# Shaping a nanobody against a DUF520 family protein

A lone phenylalanine, set in a strand among mostly polar residues, is the only aromatic in this site on a bacterial DUF520 family protein. The binder is a nanobody with three variable loops, CDR1 to CDR3. Every structure and binding effect here is a computed estimate, presumably reasonable but not measured.

Target: MPTFDIVSKYDIQEVENSVNMVTRDITNRYDFRGSDTTITFNKKEGSIKIESDSDMRISAVRDMLEKRAIGRSVALKTFKFNDIEKGSGMTVRQKVELQEGISKENAKKVNKMIKDREKNR

Starting nanobody: QVQLQESGGGLVQSGGSLRLSCAASRNISDFILMGWYRQAPGNQRELVASIADTGGTYYVDSVKGRFTISRDIAENTVYLQMNSLNPEDTAVYYCKGKILRSGVTYKYWGKGTQVTVSS

In silico complex, binder last:
């Protein structure tokens, strides 16, 4: 089935690279030492999970993710940051949903319009 | 499967020394960060020292100058040399390791080893 994007599609590998860079940033920053802060990319789900001990550290991880993503040419609108929620114990977490390109339904609609236009030529 | 096993805890008099070992079931070079945490009764578990895969070390202020974290890649072991011990160092000491794999951070804990410092 031919498809084309009306909306930009995110690059899974560059998102992974961005998350890996943020993990390295967290590991190397002394203001994160002693905190249990992680960022995890779930490729199957198309989501990122940020976990920490404070909202402030969650926000700092978000800033790092956005900076690294820009440096990897990943559009910031790719990331939908959900509300910060309580995790297990004393932790807080934030799920980041990744926006994919055009849906199958929209792709089918666009393909049908192209076919109809070709017929009327 | 990743396992971490601490050893070297025990009873020691104030001013004494202990060396803790954390043996890993896999190559310790695979960990982006390894560290020692401690928990005294009634307290939260707190970081004591850490060592990154780059060799960079970190110590909390209360142990700086007295404790040294190191690793032996050939023995797959991380060490905590504890000198000039005082009763406030009494706690269960836990080894922790972090592995980064394809955008996922995996955390592993040992079961802990008791350190008791008598006055």
């Amino acid at each position: 089935m031919p498809t084309f994007d009306i909306v930009s599609k995110y690059d899974i590998q560059e998102v992974e690279n961005s998350v890996n860079m943020v993990t390295r940033d967290i590991t190397n920053r002394y203001d994160f030492r002693g905190s249990d802060t992680t960022i995890t990319f779930n490729k199957k789900e198309g989501s990122i999970k940020i976990e920490s001990d404070s909202d402030m550290r969650i926000s700092a991880v978000r800033d790092m993710l956005e900076k690294r993503a820009i440096g990897r040419s990943v559009a910031l609108k790719t990331f939908k940051f959900n509300d910060i929620e309580k995790g297990s114990g004393m932790t807080v977490r934030q799920k980041v949903e990744l926006q994919e390109g055009i849906s199958k339904e929209n792709a089918k609609k666009v393909n049908k319009m192209i076919k109809d236009r070709e017929k009327n030529r | 499967q990743v396992q971490l096993q601490e050893s070297g805890g025990g009873l020691v008099q104030s001013g004494g020394s202990l060396r803790l070992s954390c043996a890993a079931s896999r190559n310790i070079s695979d960990f982006i960060l390894m560290g020692w945490y401690r928990q005294a009764p009634g307290n939260q578990r707190e970081l004591v020292a850490s060592i990154a895969d780059t060799g960079g070390t970190y110590y909390v202020d209360s142990v700086k100058g007295r404790f040294t974290i190191s690793r032996d890649i050939a023995e797959n072991t991380v060490y905590l040399q504890m000198n000039s011990l005082n009763p406030e160092d009494t706690a269960v000491y836990y080894c922790k390791g972090k592995i980064l794999r394809s955008g996922v951070t995996y955390k592993y804990w040992g079961k802990g080893t008791q350190v008791t410092v008598s006055s």

Numbering runs sequentially along each chain, not by an antibody scheme. Each candidate is made from, and compared with, the best design so far, called the parent. All replacements are in the binder.

## 1. G103R

Would you expect G103R to loosen the binder's hold on the target? Yes, the predicted hold loosens greatly.

In CDR3, the backbone of G103 hydrogen-bonds to target N20 and to the backbone of target F41. The candidate has no reliable placement, perhaps because arginine cannot fit where the chains approach so closely. The parent stays.

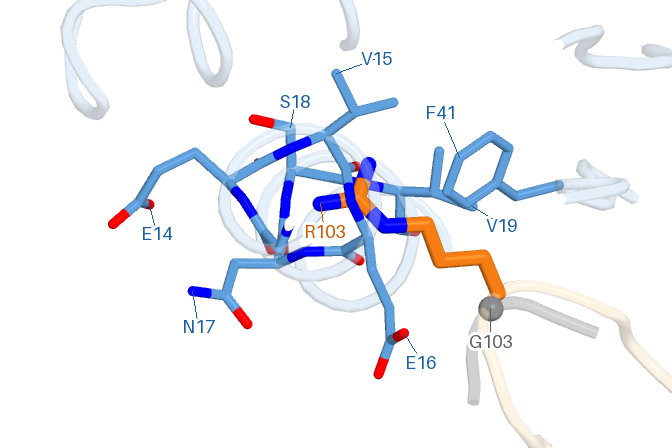
G103R is laid onto the parent's pose near target E16, V19 and F41, with the old side chain gray, the new one orange and target residues blue. Each close-up shows one of several predicted models, with close polar atoms joined by dashes; a bond that most other predictions lack is treated as absent in the text.

## 2. L100D

Does L100D hurt binding? Yes, predicted binding suffers badly.

CDR3's L100 rests against N20 and T23 on a target helix. Aspartate is shorter and costly to shield from water, which may explain why no convincing complex emerges. Leucine remains.

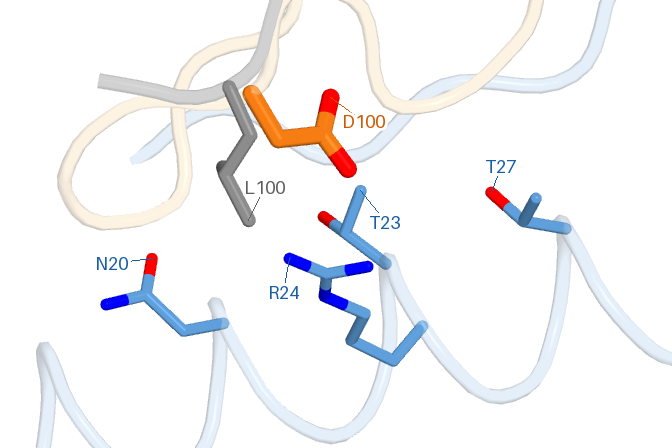
L100D is overlaid on the parent's pose beside target N20, T23, R24 and T27.

## 3. K96Y, K98T and L100Q

Would you keep the candidate with K96Y, K98T and L100Q, or drop it? Drop it; modelled binding is far worse.

In the parent's CDR3, K96 forms a salt bridge with target D36, K98 grazes target D36 and T37, and L100 meets the helix. The candidate's position is uncertain. Losing positive charge or hydrophobic packing could each contribute, but the effects cannot be separated.

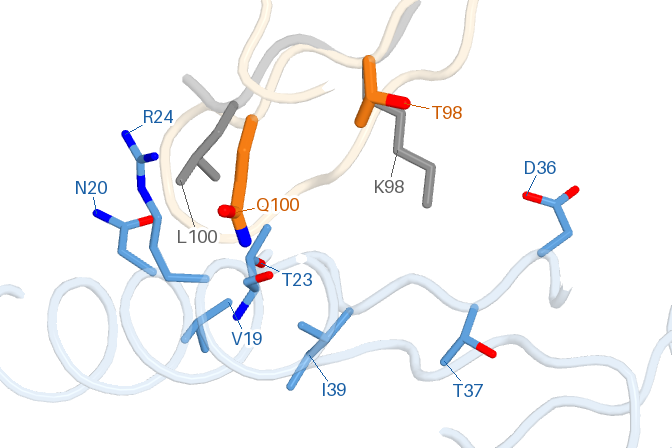
L100Q and K98T are superimposed on the parent's pose near target N20, T23, D36 and T37.

## 4. D53G

Would you expect D53G to loosen the hold? Yes, the computed hold weakens.

Glycine removes the carboxylate through which D53, in CDR2, pairs with target R24. That loss plausibly explains why the candidate finds no dependable fit. It is set aside.

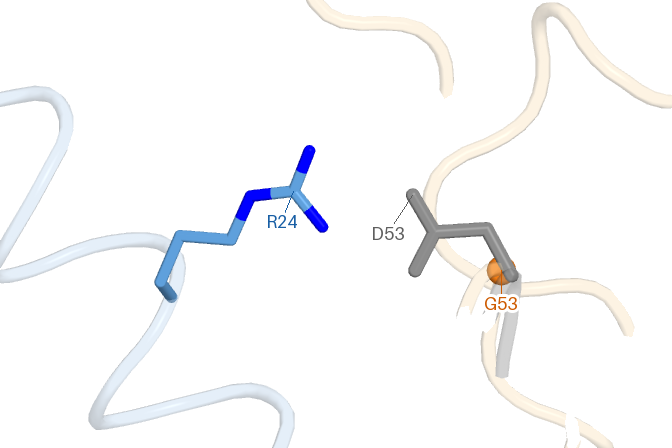
D53G is laid onto the parent's pose beside target R24.

## 5. I32A, L33W and S102N

Do I32A, L33W and S102N together hurt binding? Yes, predicted binding falls sharply.

In CDR1, L33 leans on target T27 while I32 brushes the same helix; CDR3's S102 only skims the target around E16. The candidate cannot be placed reliably. Alanine may leave a gap, or tryptophan may crowd its neighbours, but no single replacement can be blamed. None is kept.

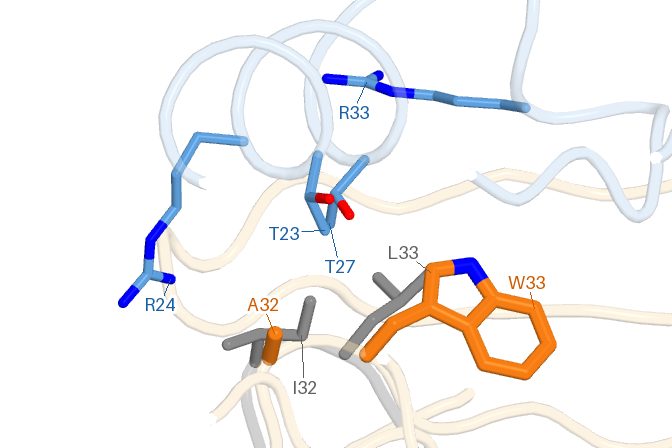
L33W and I32A appear with target T23, R24, T27 and R33.

## 6. L33G

Would you keep L33G or drop it? Drop it; expected binding is much poorer.

Glycine has no side chain to take over leucine's contact with target T27, and no clear binding arrangement emerges. Added flexibility in CDR1 may compound the lost packing.

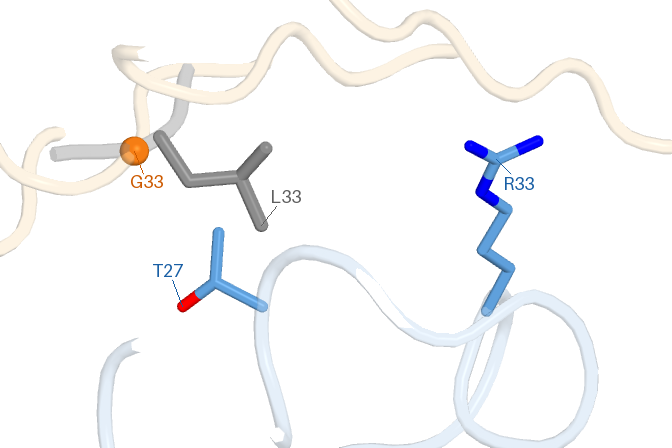
L33G is shown with target T27 and R33.

## 7. D53E

Would you expect D53E to loosen the hold? No, it is predicted to tighten.

Glutamate preserves the salt bridge to target R24, and its extra methylene may allow a more comfortable geometry. Binder L100 now also lies against R24, although binder K96 loses its bridge to target D36. This candidate becomes the parent.

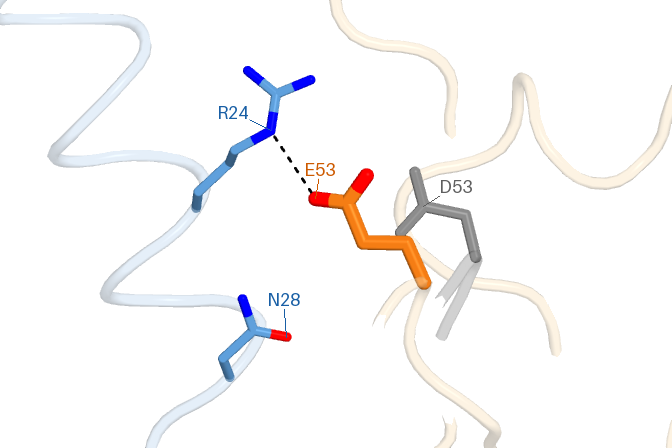
D53E appears beside target R24 and N28.

## 8. S102Y

Does S102Y hurt binding? Yes, modelled binding suffers greatly.

S102 makes only glancing contact with target E16, N20, F41 and K43, so lost contacts hardly explain the candidate's uncertain placement. A rigid aromatic ring may suit this largely polar spot poorly. The parent stands.

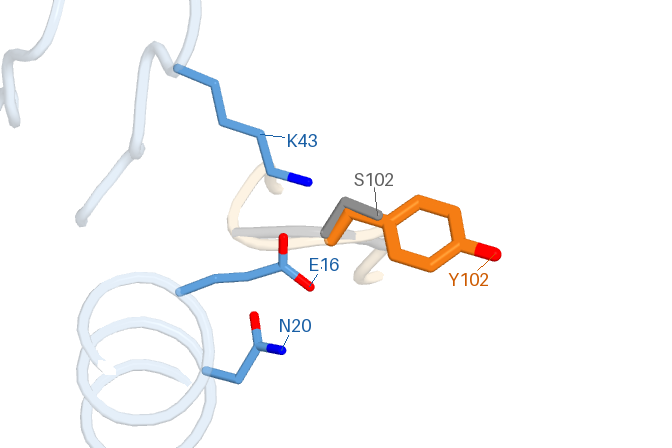
S102Y is shown with target E16, N20 and K43.

## 9. A52N, Y59F and G103A

Would you keep the candidate with A52N, Y59F and G103A, or drop it? Keep it; predicted binding improves.

In CDR2, A52 scarcely reaches the target, whereas N52 hydrogen-bonds to the backbone of target T27. Position 59 has no lasting contact before or after. A103 retains glycine's backbone hydrogen bonds and tucks its methyl group against target E16, V19 and F41.

Elsewhere, binder I32 takes over from L33 against target T27, and framework L47 settles against target G34. N52 and A103 are both plausible contributors, though this comparison isolates neither. All three replacements carry forward.

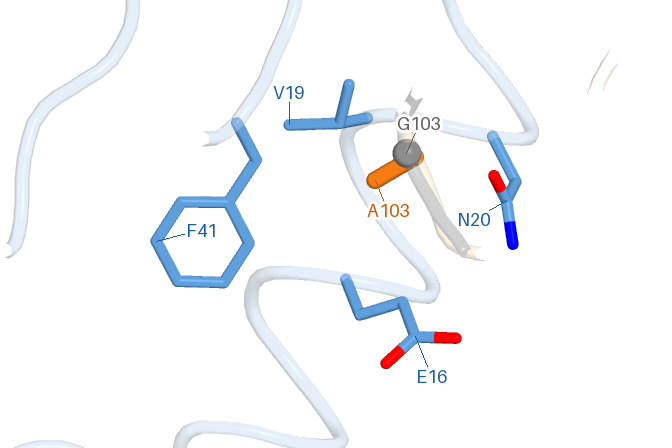
G103A appears among target E16, V19, N20 and F41.

## 10. K96N, S102N and A103K

Would you expect K96N, S102N and A103K to loosen the hold? Yes, the computed hold is far looser.

In this parent, K96 again bridges to target D36, S102 lies at the fringe, and A103 fits against target V19 and F41. The candidate yields no trustworthy complex. Crowding by lysine would be consistent with G103R, but the other replacements may also matter. All are dropped.

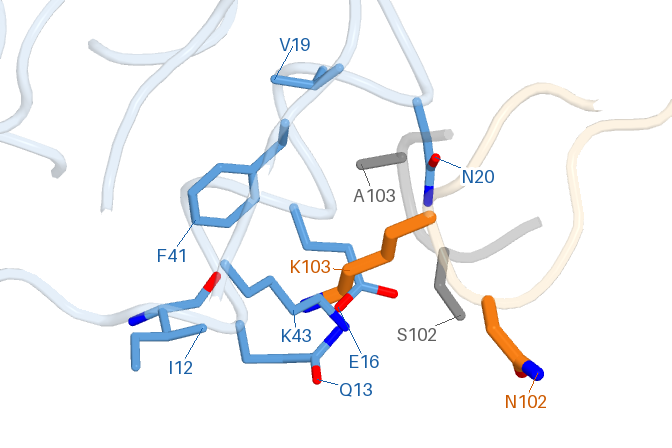
A103K and S102N are overlaid on the parent's pose near target E16, V19, N20, F41 and K43.

## 11. K107S

Does K107S hurt binding? No, predicted binding is essentially unchanged.

CDR3's K107 forms a salt bridge with target D36, while serine makes no persistent contact. The bridge seems dispensable, perhaps because binder K96 and K98 also pair with D36. With no gain, the parent stays.

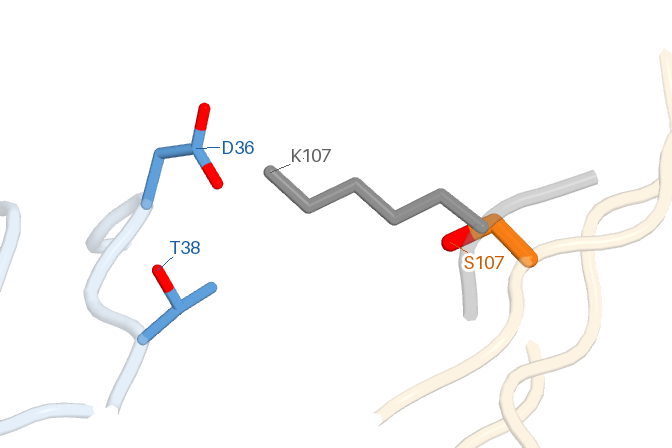
K107S is shown with target D36 and T38.

## 12. T105Q

Would you keep T105Q or drop it? Either way; modelled binding hardly shifts.

T105, in CDR3, grazes target T23, I39 and T40. The longer glutamine lies against target T23 and T38, yet the added contact brings no evident benefit. The parent retains threonine.

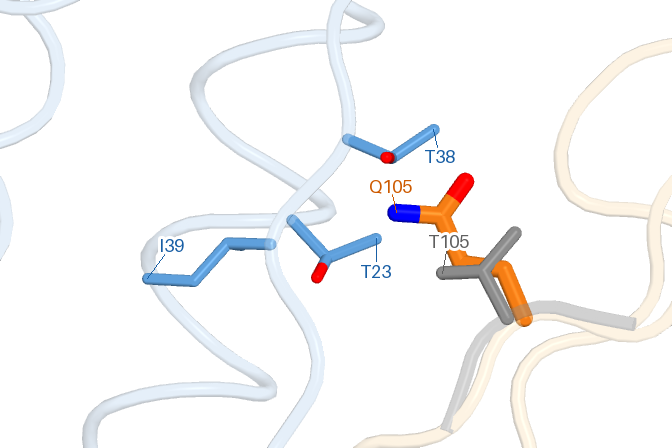
T105Q appears with target T23, T38 and I39.

## 13. K98H

Would you expect K98H to loosen the hold? No, the predicted hold is about the same.

Histidine, shorter and mostly neutral, gives up lysine's salt bridge to target D36 and finds no stable contact. The other nearby lysines may again suffice. K98 is retained.

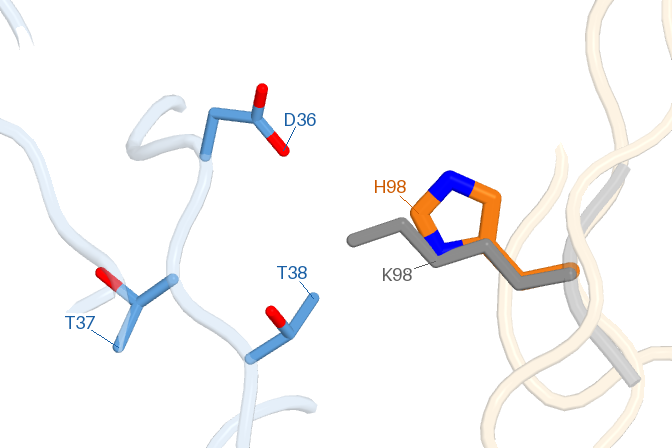
K98H is shown beside target D36, T37 and T38.

## 14. I32S

Does I32S hurt binding? Yes, computed binding drops steeply.

I32 supplies CDR1's packing against target T27. With small, polar serine, the binder's placement becomes doubtful, suggesting that hydrophobic bulk supports the contact or the loop's shape. Isoleucine stays.

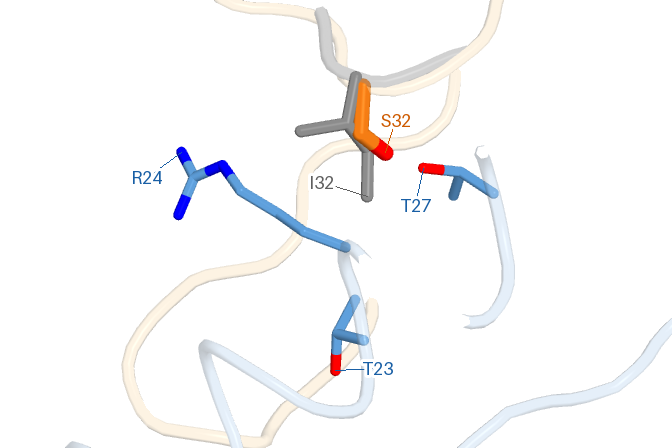
I32S is laid onto the parent's pose near target T23, R24 and T27.

## 15. Y58V

Would you keep Y58V or drop it? Drop it; predicted binding suffers.

CDR2's Y58 covers target loop residues R33 and G34, whereas valine reaches only R33. Binder N52 also loses its bond to the backbone of target T27, and binder K64 approaches the like-charged R33. These costs apparently outweigh a new salt bridge from binder D61 to R33 and added packing of binder E53 against target R24.

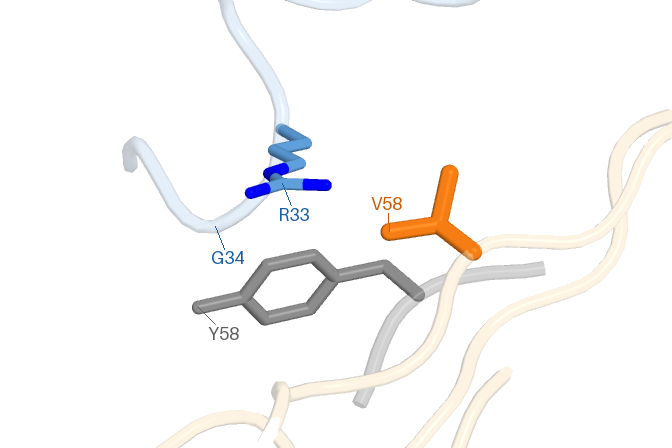
Y58V appears with target R33 and G34.

## 16. L100S

Would you expect L100S to loosen the hold? Yes, the modelled hold weakens greatly.

Leucine spans target N20, T23 and R24, while serine merely brushes N20 and T23. Together with L100D, this suggests a need for nonpolar bulk, since even an uncharged polar substitute fares badly. The parent stands.

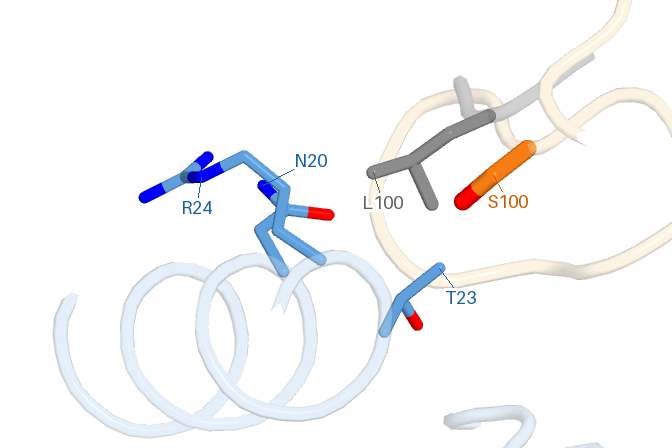
L100S is shown against target N20, T23 and R24.

## 17. S102R

Does S102R hurt binding? No, it is predicted to help.

Where serine hardly meets the target, arginine lies along target E16 and forms a salt bridge with it, apparently outweighing repulsion from nearby target K43. Given the result with tyrosine, charge and flexibility probably matter more than size. S102R joins the parent.

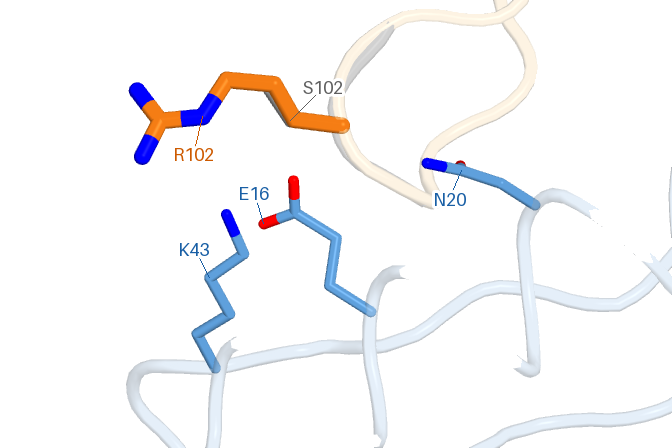
S102R appears with target E16, N20 and K43.

## 18. N52A

Would you keep N52A or drop it? Drop it; computed binding declines.

N52 hydrogen-bonds to target N28 and the backbone of target T27, which alanine only skims. A new bond from binder T54 to N28 does not appear to compensate. This reversal isolates position 52 and supports a contribution from asparagine itself.

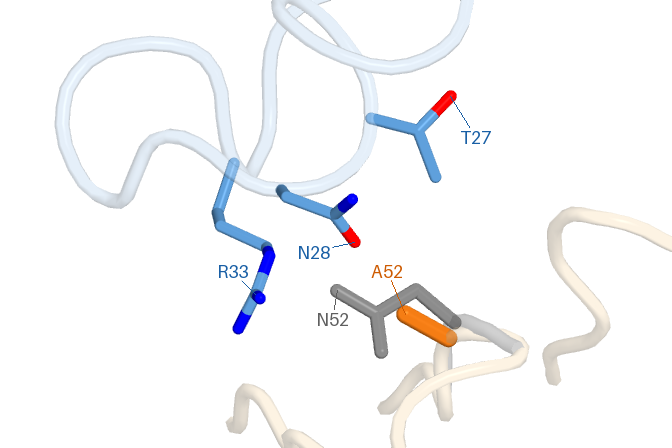
N52A is shown with target T27, N28 and R33.

## The resulting design

The best design carries A52N, D53E, Y59F, S102R and G103A. It is predicted to bind far better than the starting nanobody, with moderate confidence in the modelled interface.

Final nanobody: QVQLQESGGGLVQSGGSLRLSCAASRNISDFILMGWYRQAPGNQRELVASINETGGTYFVDSVKGRFTISRDIAENTVYLQMNSLNPEDTAVYYCKGKILRRAVTYKYWGKGTQVTVSS

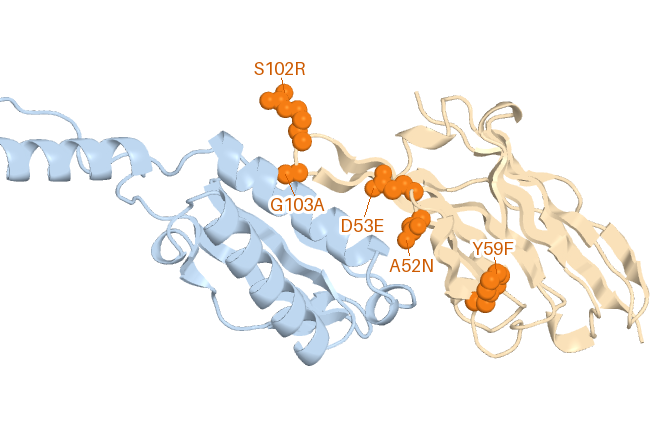
The whole final complex shows the target in pale blue and the binder in pale orange, with side chains that differ from the start as orange spheres.

## What this target wants

Along the target helix, the predictions favor hydrophobic binder side chains: L100 against N20, T23 and R24, and I32 against T27, with L33 retained beside it. In CDR2 they favor an amide at 52 for target T27 and N28, glutamate at 53 for target R24, and tyrosine's broad ring at 58 over target R33 and G34.

In CDR3, they favor arginine at 102 facing target E16, and a small residue at 103 whose backbone can pair with target F41. Binder lysines surround target D36, though K98 or K107 can each be spared.

The predictions argue against small or polar substitutes at binder positions 32 and 100, glycine at 33 or 53, trimming 52 or 58, tyrosine at 102, and a long, charged side chain at 103.